The target was a GYD domain-containing protein from Bacillus. Its site consisted of a helix and the strands beside it, and the binder was a 124-residue nanobody (VHH).

Target sequence: MQKYILLAKFNREGNVNIKNISERFSNLHKNYERFGGRILTAYAIVGEYDMVITFEAPDILAVKKIDLAGKLPGMVETKIFPLLDMGEFQQLVTEI

Starting nanobody: QVQLQESGGGLVQAGGSLRLSCAASEHRVMRGLLGWFRQAPGKEREFVAAINRSGSYTYYADSVKGRFTISRDNAKRTQYLQMSSLKPEDTAVYYCAARKDGGFSILEEDYDYWGQGTQVTVSS

The two are predicted to dock like this:
Amino acid sequence: MQKYILLAKFNREGNVNIKNISERFSNLHKNYERFGGRILTAYAIVGEYDMVITFEAPDILAVKKIDLAGKLPGMVETKIFPLLDMGEFQQLVTEI
Amino acid sequence: QVQLQESGGGLVQAGGSLRLSCAASEHRVMRGLLGWFRQAPGKEREFVAAINRSGSYTYYADSVKGRFTISRDNAKRTQYLQMSSLKPEDTAVYYCAARKDGGFSILEEDYDYWGQGTQVTVSS
């Protein structure tokens, strides 16, 4: 399982529906789990983006399915990046 | 210093029910996300359930979904784990935990306060 970070920004439609946040958050877990992923942490952001989610997924195809399915309602824009654990990064630095 | 204390563990037959309680020593321990973890013999501690401050949001591990219910009573500084349809695989030491932060996490390292654990044993 590889770790990823997702930044989400609500568009106008997403902001109009913000009062349903608890239901949308529960459905969010199901969306990730449907494709073999799992949410590890989630926060609301005060800034340019509205949410940050860390998650794990088995491969890039699962990540793409999660992203596309999450965008189908037309409420969010996303950016997704793979993560390295800090221990892995520190070890990598010692090798160069 | 103990800031969370579990109670209600014990021996129960498969298919039975059990309610765990977790009392906090101070209101500040209960300000954030609350959770339960469990550790079976020879296994890593695993996430069981979490509940936010207001109680409006709950999340469960797949292995317990539909059988366990987490709840909290902020006035009594207590959280609960109602366990039903218990299986031998649910045998573990159960730990209550609390975050200072209200953000969601299933990662044990993100929880700041821990109980000492209570044994739950499910016989077949």

All structures and all changes in binding came from computational prediction, and none was measured at the bench. Residues are numbered sequentially along each chain, not by an antibody scheme.

In the starting model, nanobody Y57 and Y59 in CDR2 lay against the target helix, and framework D62 sat near the like-charged target E33. CDR3 ran along the strand, where F104 and I106 made backbone-to-backbone hydrogen bonds with target A42 and L40, while R99 and L107 reached target Y43 and T41. This design was the first template, meaning the best design so far, from which each mutant was made and against which it was judged.

Y57→H changed a CDR2 tyrosine that rested on target F25 and H29 and hydrogen-bonded to the latter. The mutation was predicted to be deleterious and was dropped. The mutant could not be placed reliably on the target, so its contacts were unknown. In this template, the larger ring may have been needed to hold the helix.

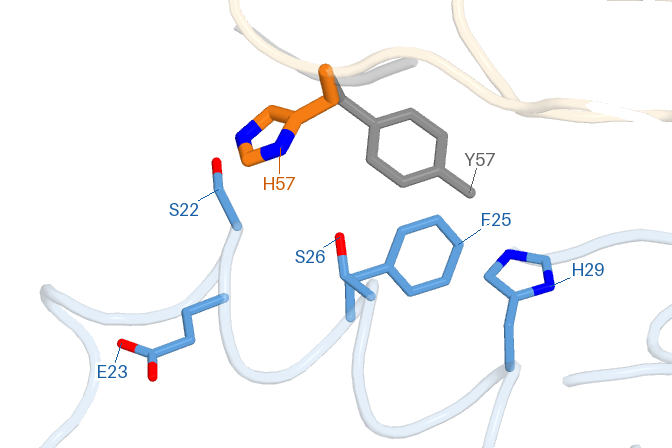
Y57→H overlaid on the template's pose near target S22, E23, F25, S26 and H29, with the old side chain gray, the new one orange and target residues blue. Each close-up shows one of several predicted models, with close polar atoms joined by dashes; a bond that most other predictions lack is treated as absent in the text.

R99→M and F104→Y were made together in CDR3. R99 had hydrogen-bonded to target Y43, and F104 had packed against target F25, H29, I39 and T41. The predicted effect was negative, and the template stayed as it was. No dependable binding geometry emerged, and this mutant alone could not show which mutation was responsible.

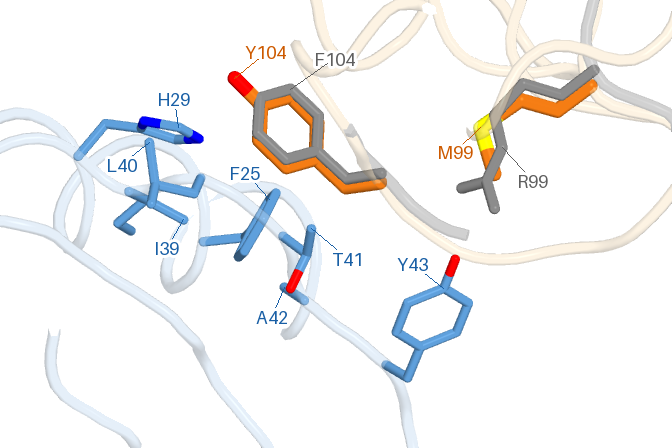
R99→M and F104→Y with target F25, H29 and the stretch from I39 to Y43.

L107→S put a small polar side chain in place of a CDR3 leucine that leaned on target T41. It was predicted to be deleterious and was not kept. The position of the nanobody became uncertain, perhaps because serine offered too little nonpolar surface to cover the strand.

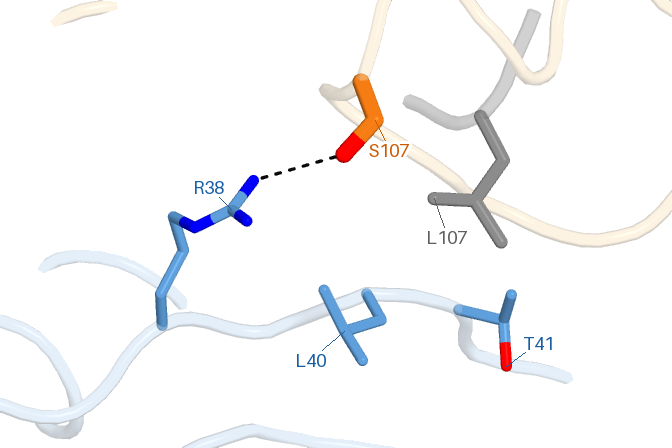
L107→S beside target R38, L40 and T41.

R99→M was then made alone, removing the arginine that hydrogen-bonded to target Y43. The predicted effect was positive, and the mutant became the template. M99 only grazed Y43, so new contacts did not explain the gain, though an uncharged side chain may have been easier to accommodate beside the ring. The result pointed to F104→Y as the likely liability in the earlier pair.

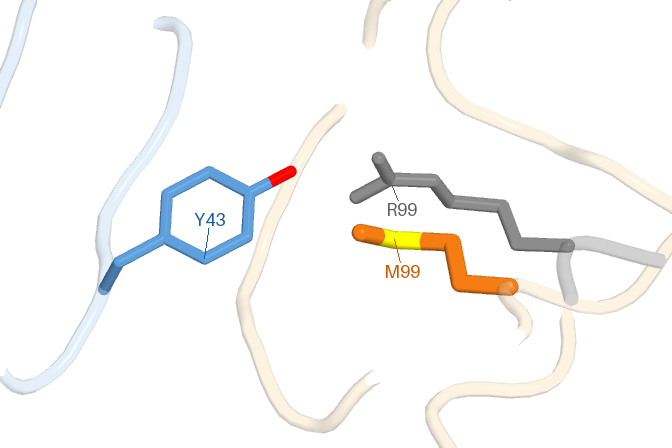
R99→M next to target Y43.

D101→N and D110→I removed two negative charges from CDR3. D101 had no consistent contact with the target, and D110 lay at the fringe of target T41 and Y43. The pair was predicted to be beneficial, and both were carried forward. N101 and I110 engaged the target no more than the aspartates had, but nanobody S105 gained a hydrogen bond to the backbone of target L40. Losing charge may have helped the loop settle, although neither mutation could be credited separately.

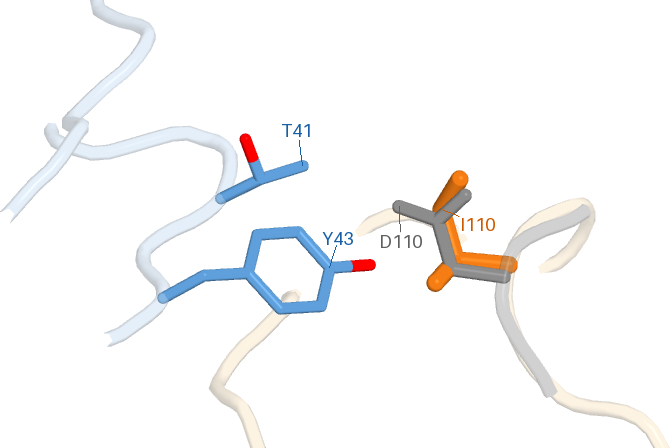
D110→I with target T41 and Y43.

Y59→Q in CDR2 was combined with L107→V in CDR3. Y59 had lain against target H29 and hydrogen-bonded to target E33, while L107 contacted target L40 in this template. The predicted effect was strongly negative, and both were discarded. The model gave no trustworthy arrangement of the complex. Smaller side chains could have loosened the packing on the helix, the strand or both.

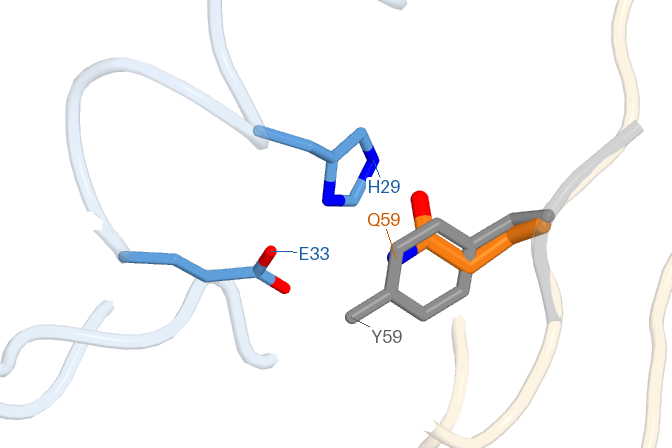
Y59→Q superimposed on the template's pose, with target H29 and E33.

Y57→T removed the CDR2 ring that now covered target F25, S26 and H29 and still hydrogen-bonded to H29. It was predicted to be strongly deleterious, so tyrosine stayed. The mutant had no well-defined placement. A short, branched threonine probably could not span the distance to the helix.

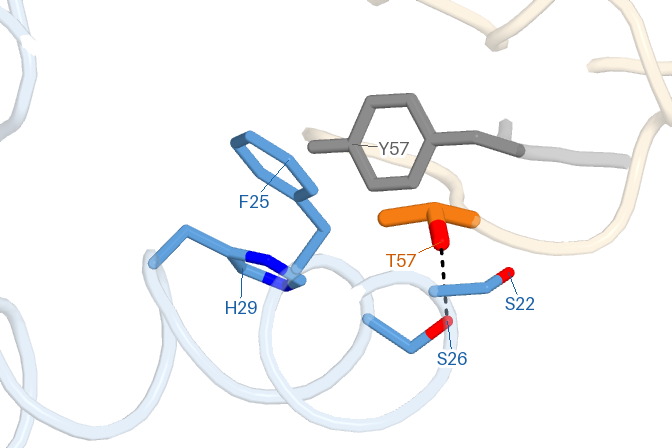
Y57→T facing target S22, F25, S26 and H29.

F104→Y, this time alone, added a hydroxyl to the CDR3 ring seated among target F25, H29 and I39. The predicted effect was negative, and phenylalanine was retained. Y104 preserved those contacts and the backbone bond to target A42, and it also packed against target T41 and A42. Touching more residues was therefore no advantage, possibly because the hydroxyl had to shed water to enter a largely nonpolar space.

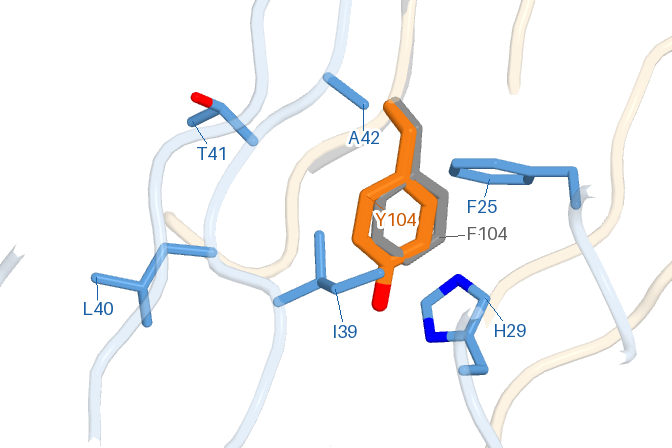
F104→Y among target F25, H29 and I39 through A42.

I110→T revisited the CDR3 position that brushed target T41 and Y43. It was predicted to be beneficial and entered the template. T110 remained just as peripheral. Elsewhere, nanobody L107 gained packing against target T41, and S105 lost its hydrogen bond to target L40. A small, neutral, polar residue may have suited this rim position better than isoleucine, but its own contacts did not account for the difference.

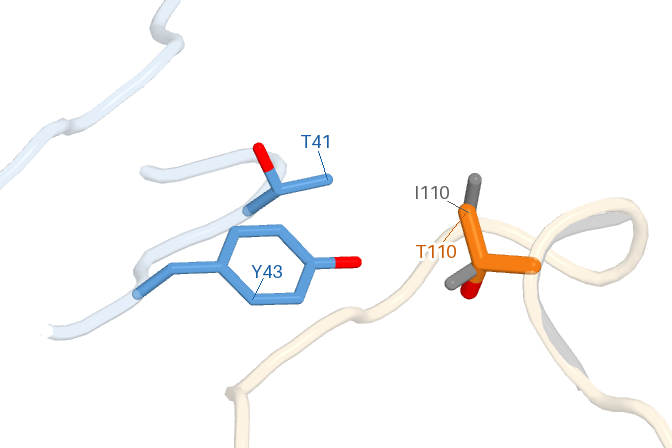
I110→T near target T41 and Y43.

G103→F placed a large aromatic side chain on a CDR3 glycine that had only glancing contact with target A42 and Y43. The predicted effect was positive, and the mutation was kept. F103 nestled against target I21, F25, A42 and M51, and its backbone hydrogen-bonded to that of A42. Nanobody N52 also gained a hydrogen bond to target S22, and F104 reached target L40. The ring appeared to fill a hydrophobic pocket between helix and sheet that glycine had left vacant.

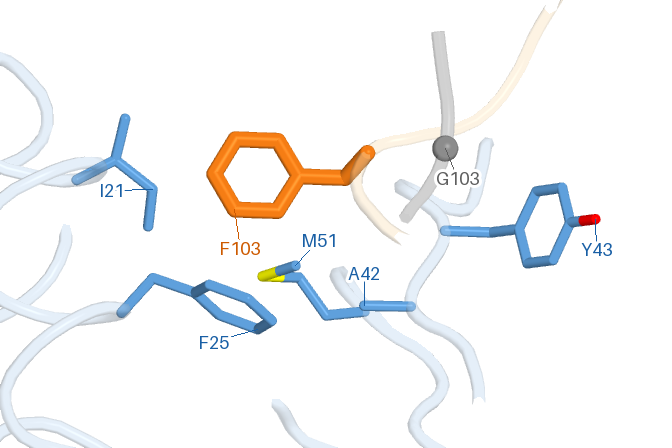
G103→F with target I21, F25, A42, Y43 and M51.

G102→T added a branched side chain to the neighboring CDR3 glycine, which likewise skimmed target A42 and Y43. It was predicted to be deleterious and was set aside. T102 lay against Y43, but nanobody M99 lost the packing it had by then formed with that ring. Threonine may simply have traded one contact for another while restricting a backbone that needed glycine's flexibility.

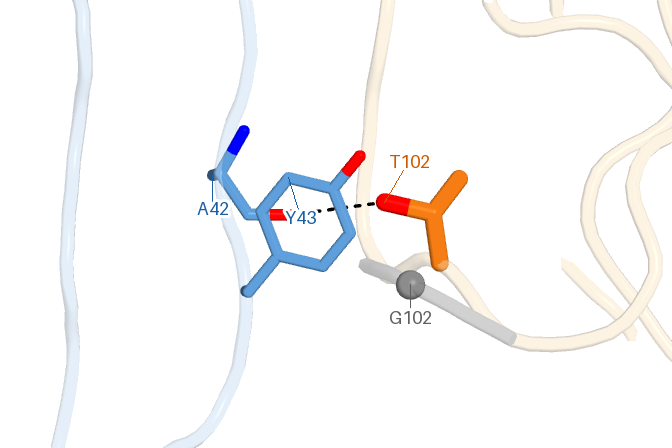
G102→T beside target A42 and Y43.

Y57→H was repeated on this template, where the tyrosine still lay across target F25, S26 and H29 with its hydrogen bond to H29. The mutation was predicted to be beneficial here and was carried forward. H57 sat further along the helix, against target S22, E23 and S26, and hydrogen-bonded to S26. Nanobody Y59 picked up target F25 but lost its bond to target E33, and the recently gained contacts of nanobody N52 and F104 disappeared. The same mutation had been unfavorable in the starting design, so its effect appeared to depend on the intervening CDR3 changes. One possibility was that F103, by covering target F25, had made the tyrosine dispensable.

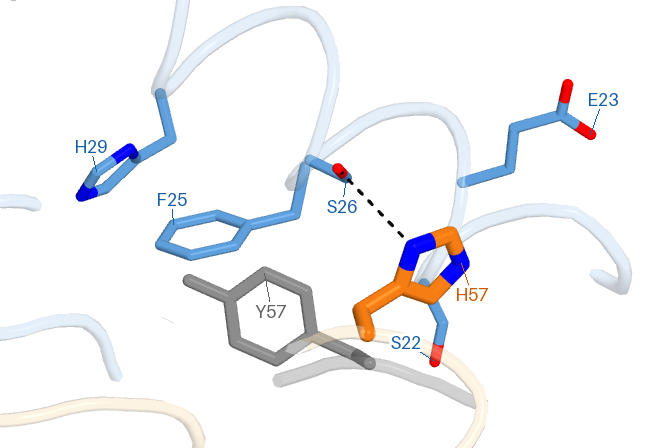
Y57→H with target S22, E23, F25, S26 and H29.

S105→M lengthened a CDR3 residue that made only faint contact with target L40 and T41. The predicted effect was strongly negative, and serine stayed. The model could not settle on a placement for this mutant. Position 105 lay between two residues whose backbones paired with the target strand, so a long side chain there may have disturbed that pairing.

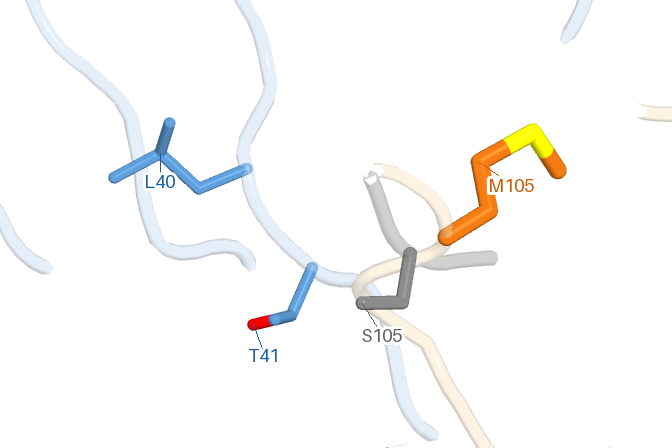
S105→M overlaid on the template's pose, near target L40 and T41.

I106→L moved the branch point of a CDR3 side chain that rested on target R38 and L40, at a residue with a backbone hydrogen bond to L40. It was predicted to be strongly deleterious and was rejected. L106 kept all of those interactions, while nanobody L107 lost its packing on target L40 and F104 gained it. These modest shifts did not explain so large a drop. Isoleucine, being β-branched, favors an extended backbone, which may have mattered in a segment paired with a strand.

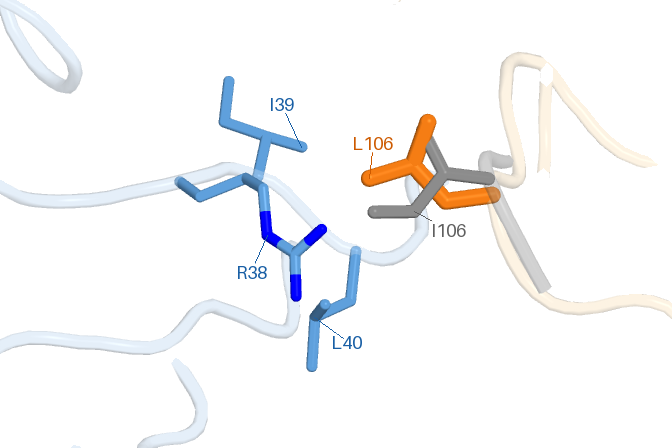
I106→L against target R38, I39 and L40.

F104→Q exchanged the CDR3 ring lodged among target F25, H29 and I39 for a flexible amide. The predicted effect was strongly negative, and the template was unchanged. No reliable complex was obtained. Together with the milder loss from tyrosine, this suggested that the site favored a ring and disfavored polar groups.

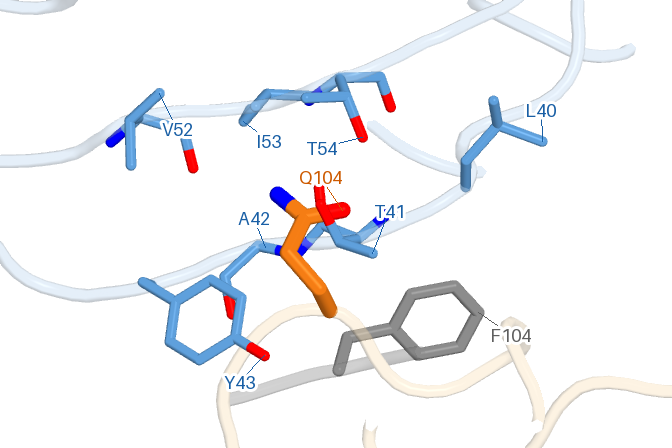
F104→Q superimposed on the template's pose, with target L40 through Y43 and V52 through T54.

F103→I put an aliphatic side chain in place of the CDR3 ring that contacted target I21, F25, A42 and M51. It was predicted to be deleterious, so phenylalanine remained. I103 kept the backbone bond to A42 and most of the packing, and it added target Y43 and A44, but it no longer reached I21. The shorter side chain probably filled the helix side of the pocket less completely.

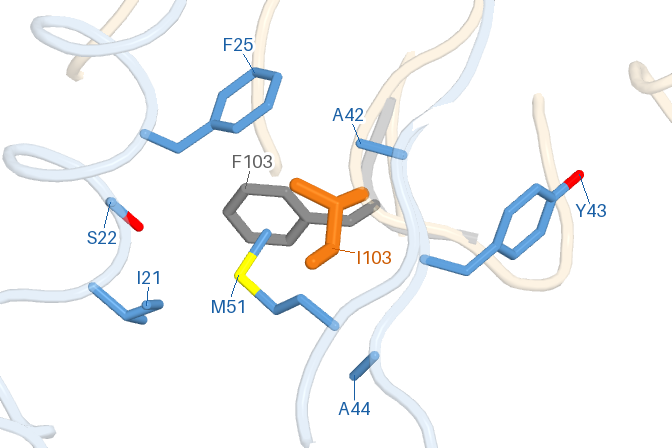
F103→I among target I21, S22, F25, A42, Y43, A44 and M51.

N52→R introduced a long, positive side chain at a CDR2 position that now only brushed target S22. The predicted effect was negative, and the mutation was not adopted. R52 packed against S22 and hydrogen-bonded to it. Nanobody Y59 gained a hydrogen bond to target S26, whereas H57 lost its packing there. Arginine may have crowded the histidine, at a cost that the new bonds did not repay.

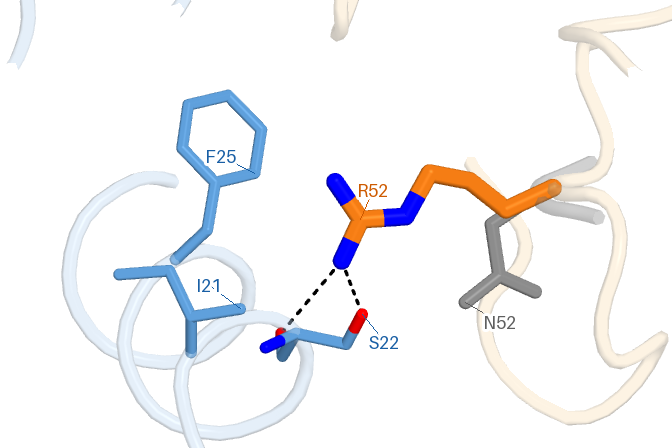
N52→R near target I21, S22 and F25.

G102→W placed an indole ring on the CDR3 glycine at the edge of target A42 and Y43. It was predicted to be strongly deleterious and was dropped. The mutant's position on the target was unresolved. With both threonine and tryptophan disfavored, this position probably had little spare room or needed a backbone conformation most accessible to glycine.

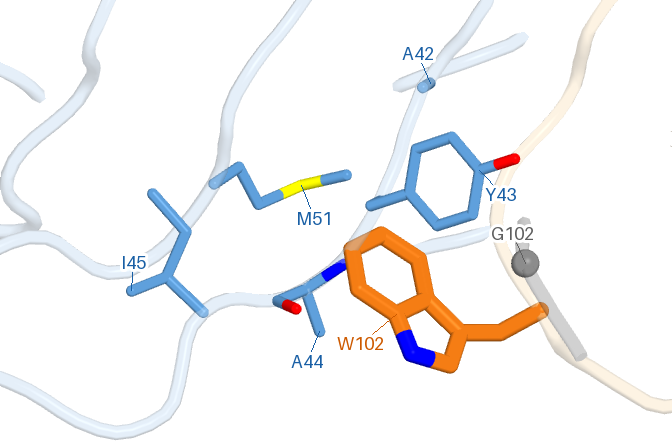
G102→W overlaid on the template's pose, with target A42 through I45 and M51.

The best design was the template produced by the second Y57→H mutant. Relative to the start it carried Y57→H, R99→M, D101→N, G103→F and D110→T. Its predicted binding was far better than that of the starting nanobody, and its interface was modelled with confidence. In that model, framework K65 formed a salt bridge with target E33, although nanobody D62 remained close to the same negative charge.

Final nanobody: QVQLQESGGGLVQAGGSLRLSCAASEHRVMRGLLGWFRQAPGKEREFVAAINRSGSHTYYADSVKGRFTISRDNAKRTQYLQMSSLKPEDTAVYYCAAMKNGFFSILEETYDYWGQGTQVTVSS

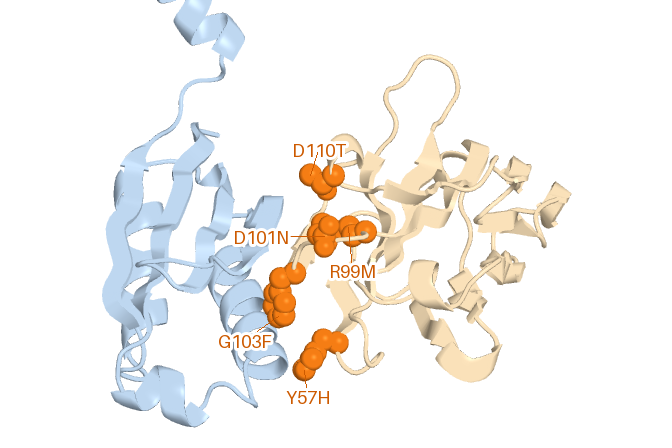
The final complex, with the target pale blue, the nanobody pale orange and the side chains that differ from the start as orange spheres.

Overall, the predictions favored a CDR3 that paired its backbone with target L40 and A42 and set two nonpolar rings between the helix and the sheet. Nanobody F103 covered target I21, F25, A42 and M51, and F104 lay among target F25, H29 and I39. Along the strand, they favored β-branched isoleucine at nanobody position 106 and leucine at 107, with the small G102 and S105 flanking the rings. At the rim, uncharged M99 and T110 were preferred, while N101 was never assessed alone. Against the helix, position 57 did best with a ring able to hydrogen-bond, tyrosine at first and histidine once CDR3 had changed. Nanobody Y59 also covered the helix, though its only replacement came paired with another mutation.

The predictions disfavored polar groups at nanobody position 104, a smaller side chain at 103, added bulk at 102 or 105, leucine at 106, serine at 107, threonine at 57 and arginine at 52. Extra contacts alone were a poor guide, since several mutants gained them and were still predicted to bind less well.